# Replacements in a nanobody against a DUF4248 protein

The target was a DUF4248 domain-containing protein from Parabacteroides.

Target sequence: MKPTTYSMKELSAMYFPHSSIRSAGVQLKRWFVYNKPLMQALTDAGYYNGQKILTPKQVTLVFDYLGEP

Starting nanobody, numbered sequentially rather than by an antibody scheme: DVQLVESGGGLVHPGGSLRLSCAASGRTFSLIVMGWFRQAPGKDREFVAAINLITGRIYYADSVQGRFTISRDNDKNSVYLQMNSLKPEDTAVYYCAAALTSRGVHLVEAYEYWGRGTQVTVSS

The predicted pose of the binder on its target:
């Protein structure tokens, strides 16, 4: 399987398809903040606050921790 | 931290039903998966069922598929296991468990938090 990129907006919509774009984004960011092991893994992979498009490695980490949407 | 408290165990006849509950308290908003394991005397803990609290995906062991149903209550941070058509081989201590990752949901090693267990006995 080839790794792929997703924007934060795309990921938010995939996890919270029944929420507004703004609400979905807030919810996804909340999960990043509250799941310290996930946030540490993302940071080790180069994630920074305000990043809009995640690298394939970062997307894989999100899917590993939260589950594929 | 996180505490898990199980309830609902007991003694039932074969073919009967029980409903287990697990209440999570503490810093529960970081939890990704909650699930159930069981341990019969002299055996290792084995996976029963789990639910991903983010996506809603549900997982069952083959031995309980179609007889057990896992569910959750979003308002109370609680997970339930409805056990129908119970058999003597379902006799075990049932443990609630919680994980910070969705990886390896069937593996004991994936779960960081554990309850004390509740006894389920299926006997004539």
């Amino acid at each position: 399987m080839k790794p792929t990129t997703y924007s934060m907006k795309e990921l938010s919509a995939m996890y919270f398809p029944h929420s507004s774009i703004r609400s979905a984004g807030v919810q996804l960011k909340r999960w990043f903040v509250y799941n310290k092991p996930l946030m540490q893994a993302l940071t080790d992979a180069g994630y920074y606050n305000g990043q809009k498009i995640l690298t394939p490695k970062q997307v894989t980490l999100v899917f590993d921790y939260l589950g594929e949407p | 931290d996180v505490q898990l408290v199980e309830s609902g165990g007991g003694l039932v006849h074969p073919g009967g039903s029980l409903r287990l509950s697990c209440a999570a308290s503490g810093r529960t908003f970081s939890l990704i998966v909650m699930g159930w394991f069981r341990q019969a005397p002299g055996k290792d803990r084995e996976f029963v069922a789990a639910i991903n609290l983010i996506t809603g995906r549900i997982y069952y062991a083959d031995s309980v598929q179609g007889r057990f149903t896992i569910s959750r209550d979003n308002d109370k941070n609680s997970v339930y296991l409805q056990m129908n058509s119970l058999k003597p081989e379902d006799t075990a201590v049932y443990y609630c468990a919680a994980a910070l990752t969705s990886r390896g949901v069937h593996l004991v090693e994936a779960y960081e938090y554990w309850g004390r267990g509740t006894q389920v006995t299926v006997s004539s």

All structures and binding effects described here are computed estimates that experiments would have to confirm.

## Round 1

The first replacements were F29→A + S30→D + N52→K + R103→K, spread across the binder's three binding loops (CDRs). The starting design could not be placed reliably on the target, so the old contacts were unknown. Predicted binding was reduced. The variant also lacked a dependable pose, leaving no structural explanation.

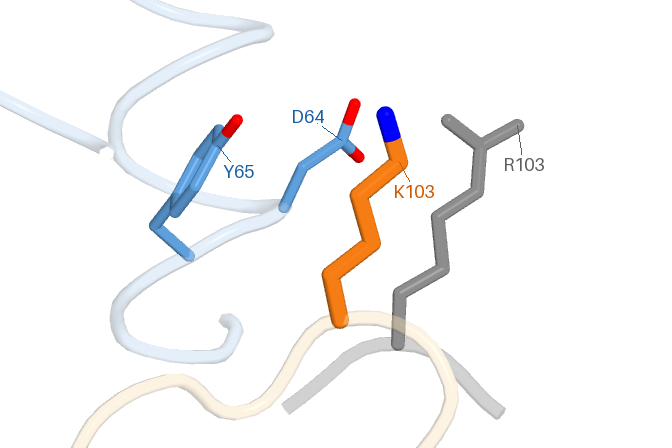
Binder R103→K is shown near target D64 and Y65, with the old side chain gray, the new one orange and target residues blue. Each close-up shows one of several predicted models, with close polar atoms joined by dashes; some don't hold up in repeat predictions, and the text doesn't count them.

## Round 2

I54→Y + T101→S changed CDR2 and CDR3 of the starting design, again at residues with unknown contacts. The variant ranked lower, and the start remained the running best. Its placement was uncertain too, and neither replacement could be singled out.

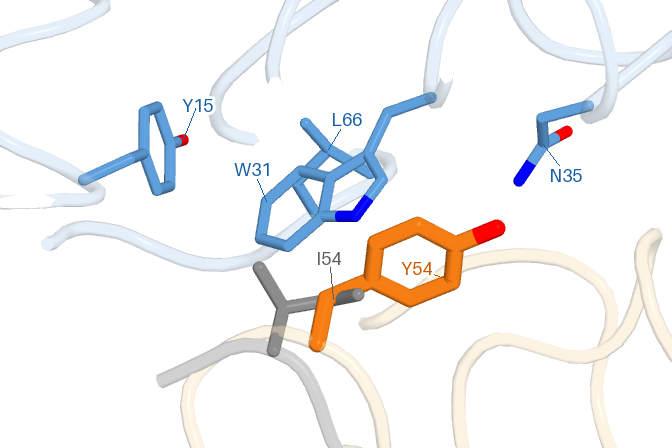
Binder I54→Y is shown with target Y15, W31, N35 and L66.

## Round 3

S30→G removed a CDR1 side chain with no established partner. Predicted binding improved, making this the running best. The binder now had a credible pose, with its G30 backbone hydrogen-bonded to target N35. Glycine takes little room and allows unusual backbone angles, either of which may have helped the loop settle.

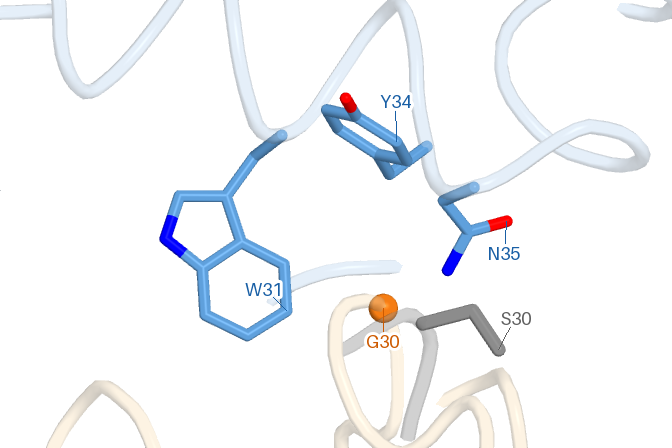
Binder S30→G is shown with target W31, Y34 and N35.

## Round 4

R103→N replaced a CDR3 arginine that lay against target D64, forming a salt bridge and a backbone hydrogen bond with it. Predicted binding was essentially unchanged, and arginine stayed. Asparagine still touched D64 but made neither bond, and binder S102 also lost its backbone bond to D64. Exposed polar groups can bond to water instead, which may explain the tolerance.

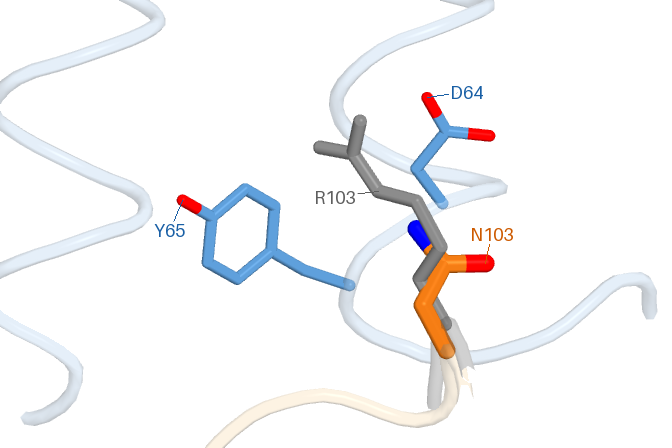
Binder R103→N is shown with target D64 and Y65.

## Round 5

F29→L + L31→W altered CDR1, where binder F29 rested against target R30, W31 and Y34, and binder L31 only grazed target W31. The pair ranked higher and was carried forward. Binder L29 touched only Y34, the new tryptophan remained marginal, and binder S102 lost its backbone bond to target D64. These contacts did not explain the gain.

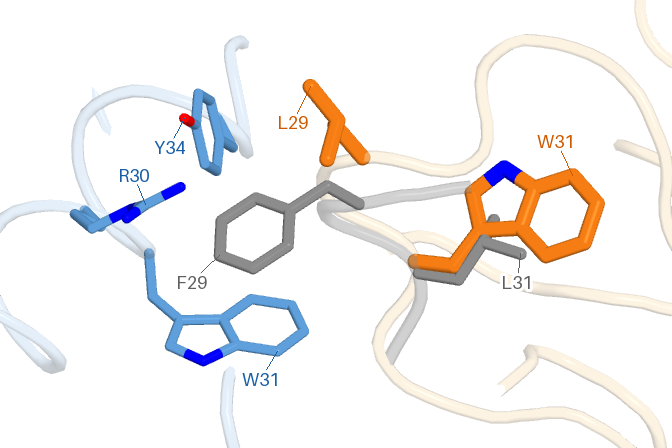
Binder F29→L + L31→W is shown with target R30, W31 and Y34.

## Round 6

Next came G30→V + W31→V + N52→L + R103→N. Binder G30 hydrogen-bonded to target N35, and binder N52 to the backbone of target L66. Binder W31 brushed target W31, while binder R103 paired with target D64. Predicted binding was greatly reduced, and the set was dropped. No reliable pose remained. Crowding at position 30 or leucine's inability to make the N52 side-chain bond could have contributed.

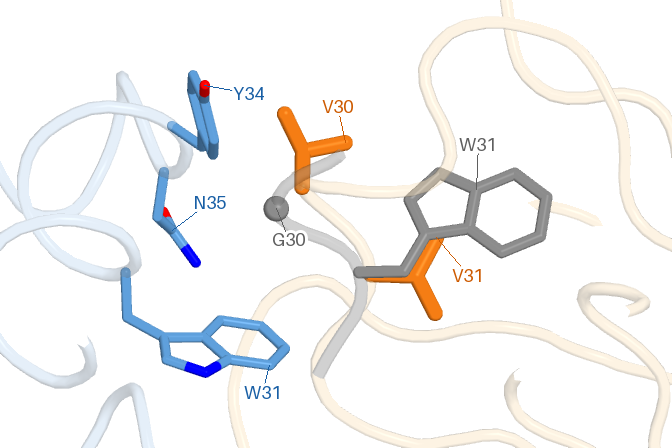
Binder G30→V + W31→V is shown with target W31, Y34 and N35.

## Round 7

G30→S restored serine where the binder backbone bonded to target N35. The variant ranked far lower, so glycine stayed. Serine kept that bond and added packing against target Y34 and N35, but binder I54 lost contact with target L66. Even a small side chain here may have shifted the binder, so extra local contact need not mean a better fit.

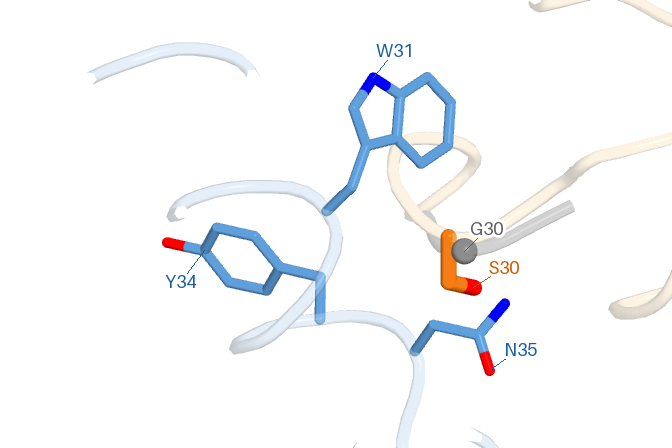
Binder G30→S is shown with target W31, Y34 and N35.

## Round 8

I54→L changed a CDR2 residue that sat on a hydrophobic patch formed by target F16, W31 and L66. Predicted binding improved, and leucine joined the running best. It kept those contacts and reached target Y15, while binder S102 regained its backbone bond to target D64. Leucine branches farther from the backbone than isoleucine, which probably suited this largely aromatic surface.

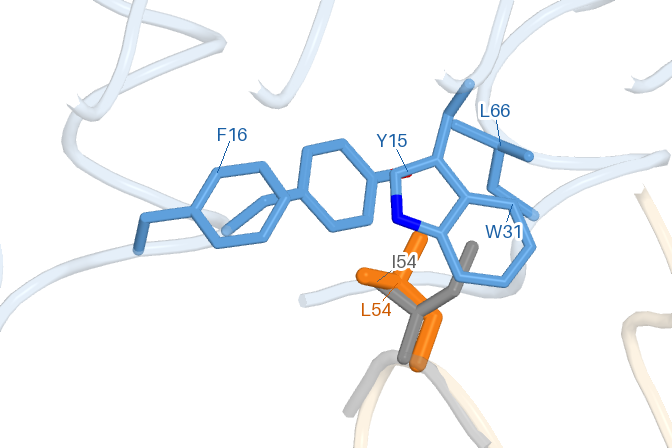
Binder I54→L is shown with target Y15, F16, W31 and L66.

## Round 9

I32→W enlarged a CDR1 residue lying against target W31, Y65 and L66. The design ranked far below the running best and was discarded. It could no longer be positioned with confidence, suggesting that tryptophan was too bulky for this site despite its hydrophobic character.

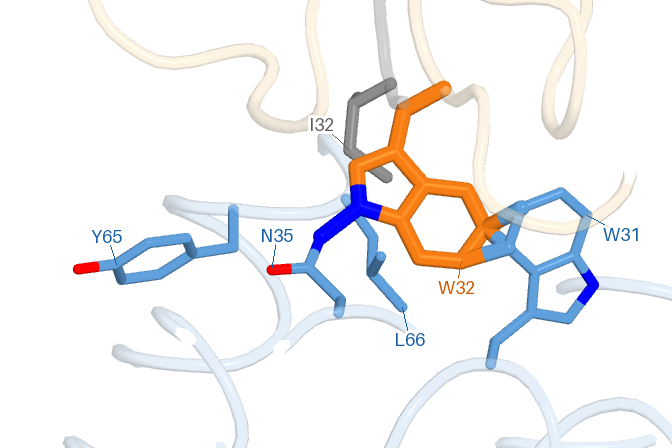
Binder I32→W is shown with target W31, N35, Y65 and L66.

## Round 10

S102→A removed a CDR3 hydroxyl that bonded to the backbone of target D64 and G67. The serine's own backbone bonded to those of D64 and Y65. The ranking was about the same, and serine stayed. Alanine kept only the backbone bond to Y65, so the lost bonds apparently offered little net benefit.

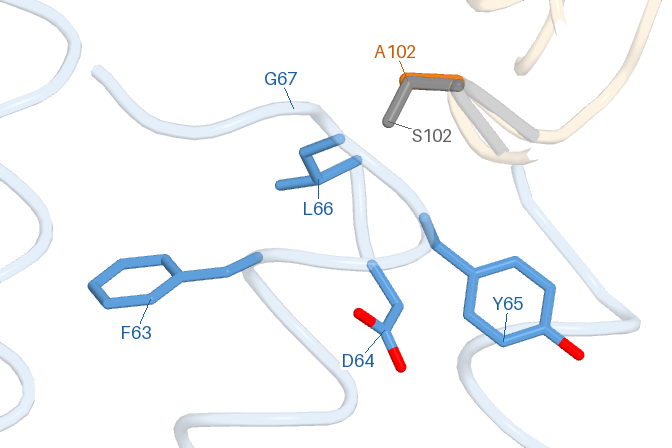
Binder S102→A is shown with target D64, Y65 and G67.

## Round 11

I32→P + T55→I changed binder I32, which touched target W31, Y65 and L66, and T55 in CDR2, which touched target Y15. Predicted binding improved, and both were kept. Proline retained W31 and L66, while isoleucine extended from Y15 to target G67 and P69. Binder R27 also gained target Y34, and binder L29 gained target R30 and W31. A stiffer CDR1, broader nonpolar contact from CDR2, or both could account for the result.

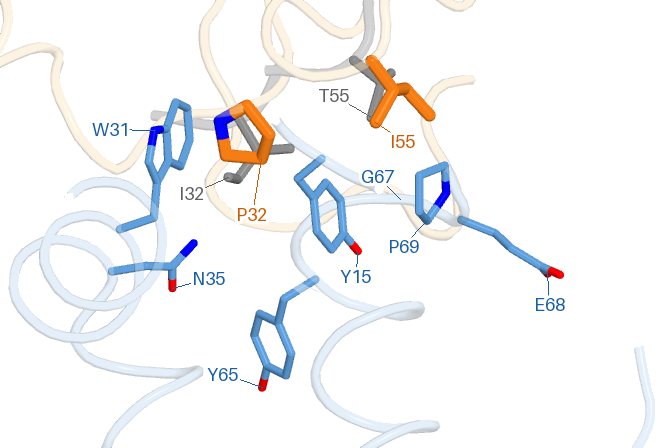
Binder I32→P + T55→I is shown with target Y15, W31, Y65, G67 and P69.

## Round 12

S102→A was tried on the new running best, where the hydroxyl bonded to the backbone of target F63, D64 and G67. Predicted binding was again about unchanged, and serine remained. Alanine preserved the main-chain bonds to target D64 and Y65, consistent with a contact that needed little from the side chain.

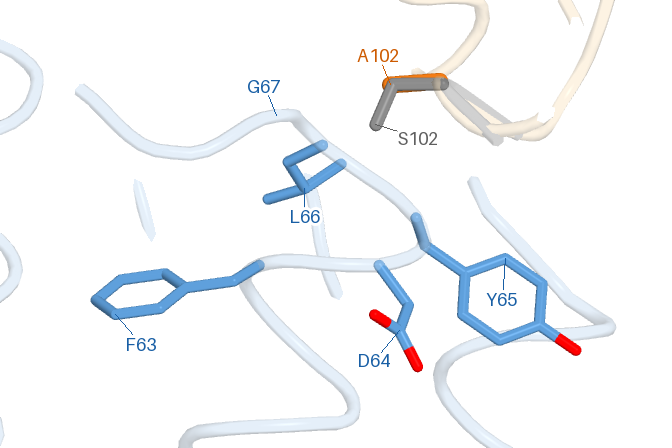
Binder S102→A is shown with target F63, D64, Y65 and G67.

## Round 13

L54→N + I55→T made CDR2 more polar. Binder L54 had covered target Y15, F16, W31 and L66, and binder I55 had met target Y15, G67 and P69. The variant ranked far lower and was set aside. No trustworthy pose emerged. Because threonine had been compatible with a pose earlier, polar asparagine on the hydrophobic patch was the likelier cause, though it was not tested alone.

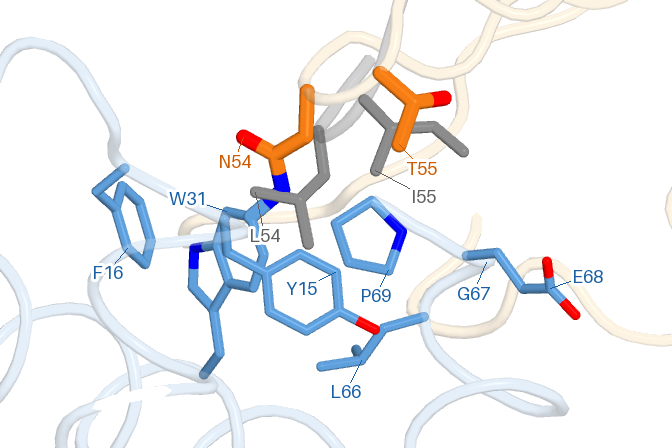
Binder L54→N + I55→T is shown with target Y15, F16, W31, L66 and P69.

## Round 14

This round combined L29→M + G30→A + P32→I + L100→D. Binder L29 touched target R30, W31 and Y34, and binder P32 touched target W31 and L66. The backbones of binder G30 and L100 bonded to target N35, with L100, in CDR3, also resting on N35 and P37.

Predicted binding was sharply reduced, and none was kept. The bonds to N35 survived and I32 added target Y65, but aspartate lost leucine's packing, and binder R103 lost its backbone bond to target D64. A charge at position 100 may have been costly, as may the added methyl at 30 or the loss of proline.

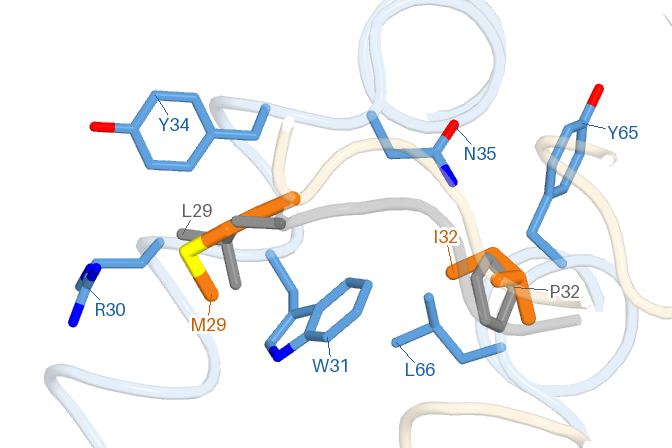
Binder L29→M + P32→I is shown with target R30, W31, Y34, Y65 and L66.

## Round 15

L29→P replaced the binder leucine lying across target R30, W31 and Y34. It ranked about level with the running best, which kept leucine. Proline only skimmed Y34. Binder R27 lost Y34, L100 lost its packing on target N35, and R103 lost its backbone bond to target D64. A new backbone bond between binder G30 and target Y34 may have compensated.

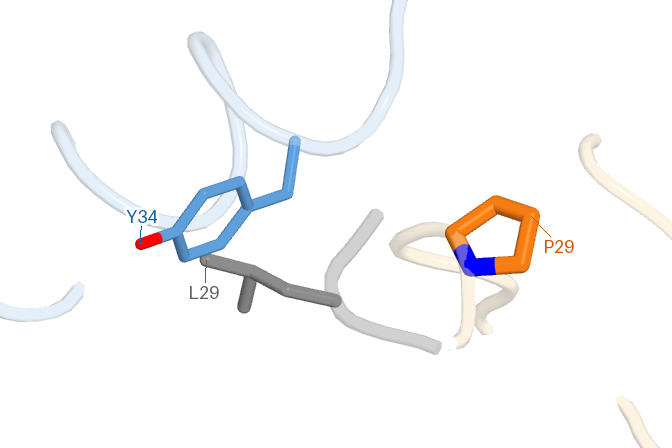
Binder L29→P is shown with target Y34, with the old binder laid onto the new pose.

## Round 16

P32→L changed the binder proline beside target W31 and L66. Predicted binding was greatly reduced, so proline stayed. Leucine touched the same residues, and binder S102 gained a bond to the target Y65 backbone. However, binder R27 lost target Y34, and binder L29 lost target R30 and W31. Similar losses were tolerated in round 15, so proline's compactness or rigidity may have mattered more than those contacts.

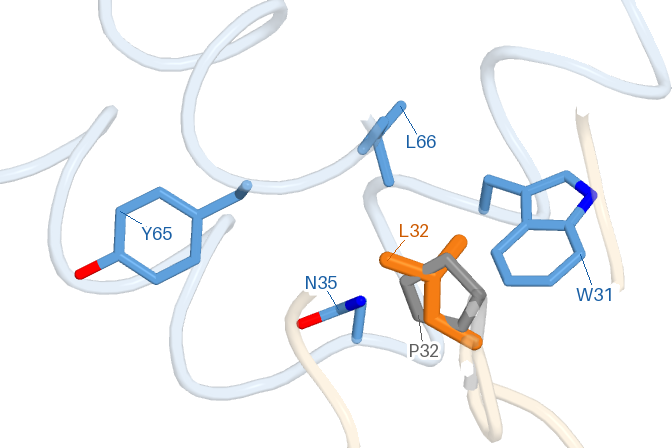
Binder P32→L is shown with target W31, N35, Y65 and L66.

## Round 17

W31→L + T101→S + S102→A + E112→D altered CDR1 and CDR3. Binder W31 grazed target W31, and binder T101 bonded to the target D64 backbone and lay against Y65. Binder S102 bonded to target F63, D64, Y65 and G67, while binder E112 had no lasting contact.

The variant ranked higher and became the running best. Binder S101 kept threonine's contacts, A102 kept the main-chain bonds to D64 and Y65, L31 remained marginal, and D112 had no steady partner. Binder R27 lost target Y34, and binder L29 lost target R30 and W31. The contacts did not explain the improvement, and no single replacement could be credited.

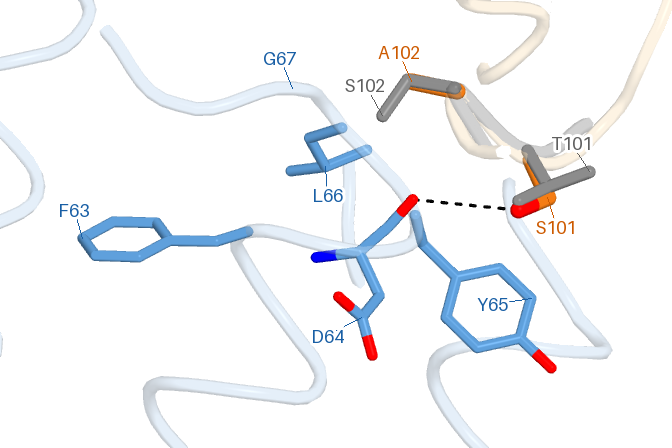
Binder T101→S + S102→A is shown with target F63, D64, Y65 and G67.

## The final design

The round 17 design was the best overall, ranking far higher than the start, with a confidently predicted interface.

Final sequence: DVQLVESGGGLVHPGGSLRLSCAASGRTLGLPVMGWFRQAPGKDREFVAAINLLIGRIYYADSVQGRFTISRDNDKNSVYLQMNSLKPEDTAVYYCAAALSARGVHLVEAYDYWGRGTQVTVSS

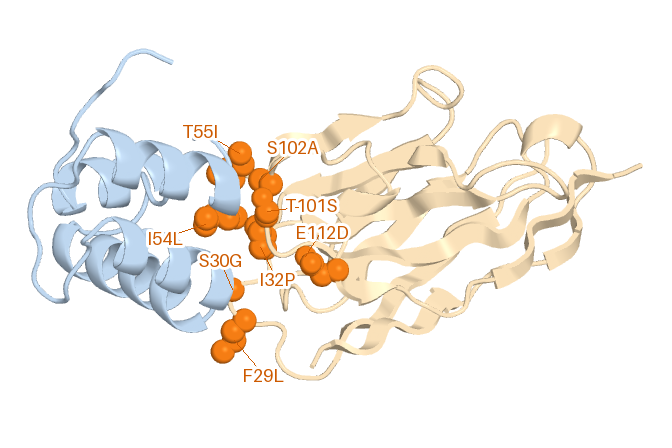
The whole final complex is shown with the target pale blue, the binder pale orange and side chains that differ from the start as orange spheres.

## What this target wants from a binder

The predictions favored nonpolar CDR2 side chains: leucine at binder position 54 against target Y15, F16, W31 and L66, and isoleucine at 55 reaching toward target P69. Nearby, binder N52 bonded to the L66 backbone, though it was never changed alone. In CDR1, they favored glycine at 30 beside target N35 and compact proline at 32 against target W31. Binder position 29, by target Y34, was more forgiving.

In the favored CDR3, L100 bonded to target N35 and rested on P37, while binder residues 101 to 103 hydrogen-bonded to the backbone of target D64 and Y65. Serine or alanine served at 102, and the R103 salt bridge appeared dispensable.

The predictions argued against a side chain at binder position 30 and against leucine or tryptophan at 32. With less certainty, because those replacements came in combinations, they also disfavored polar residues at 54 and 55 and a negative charge at 100.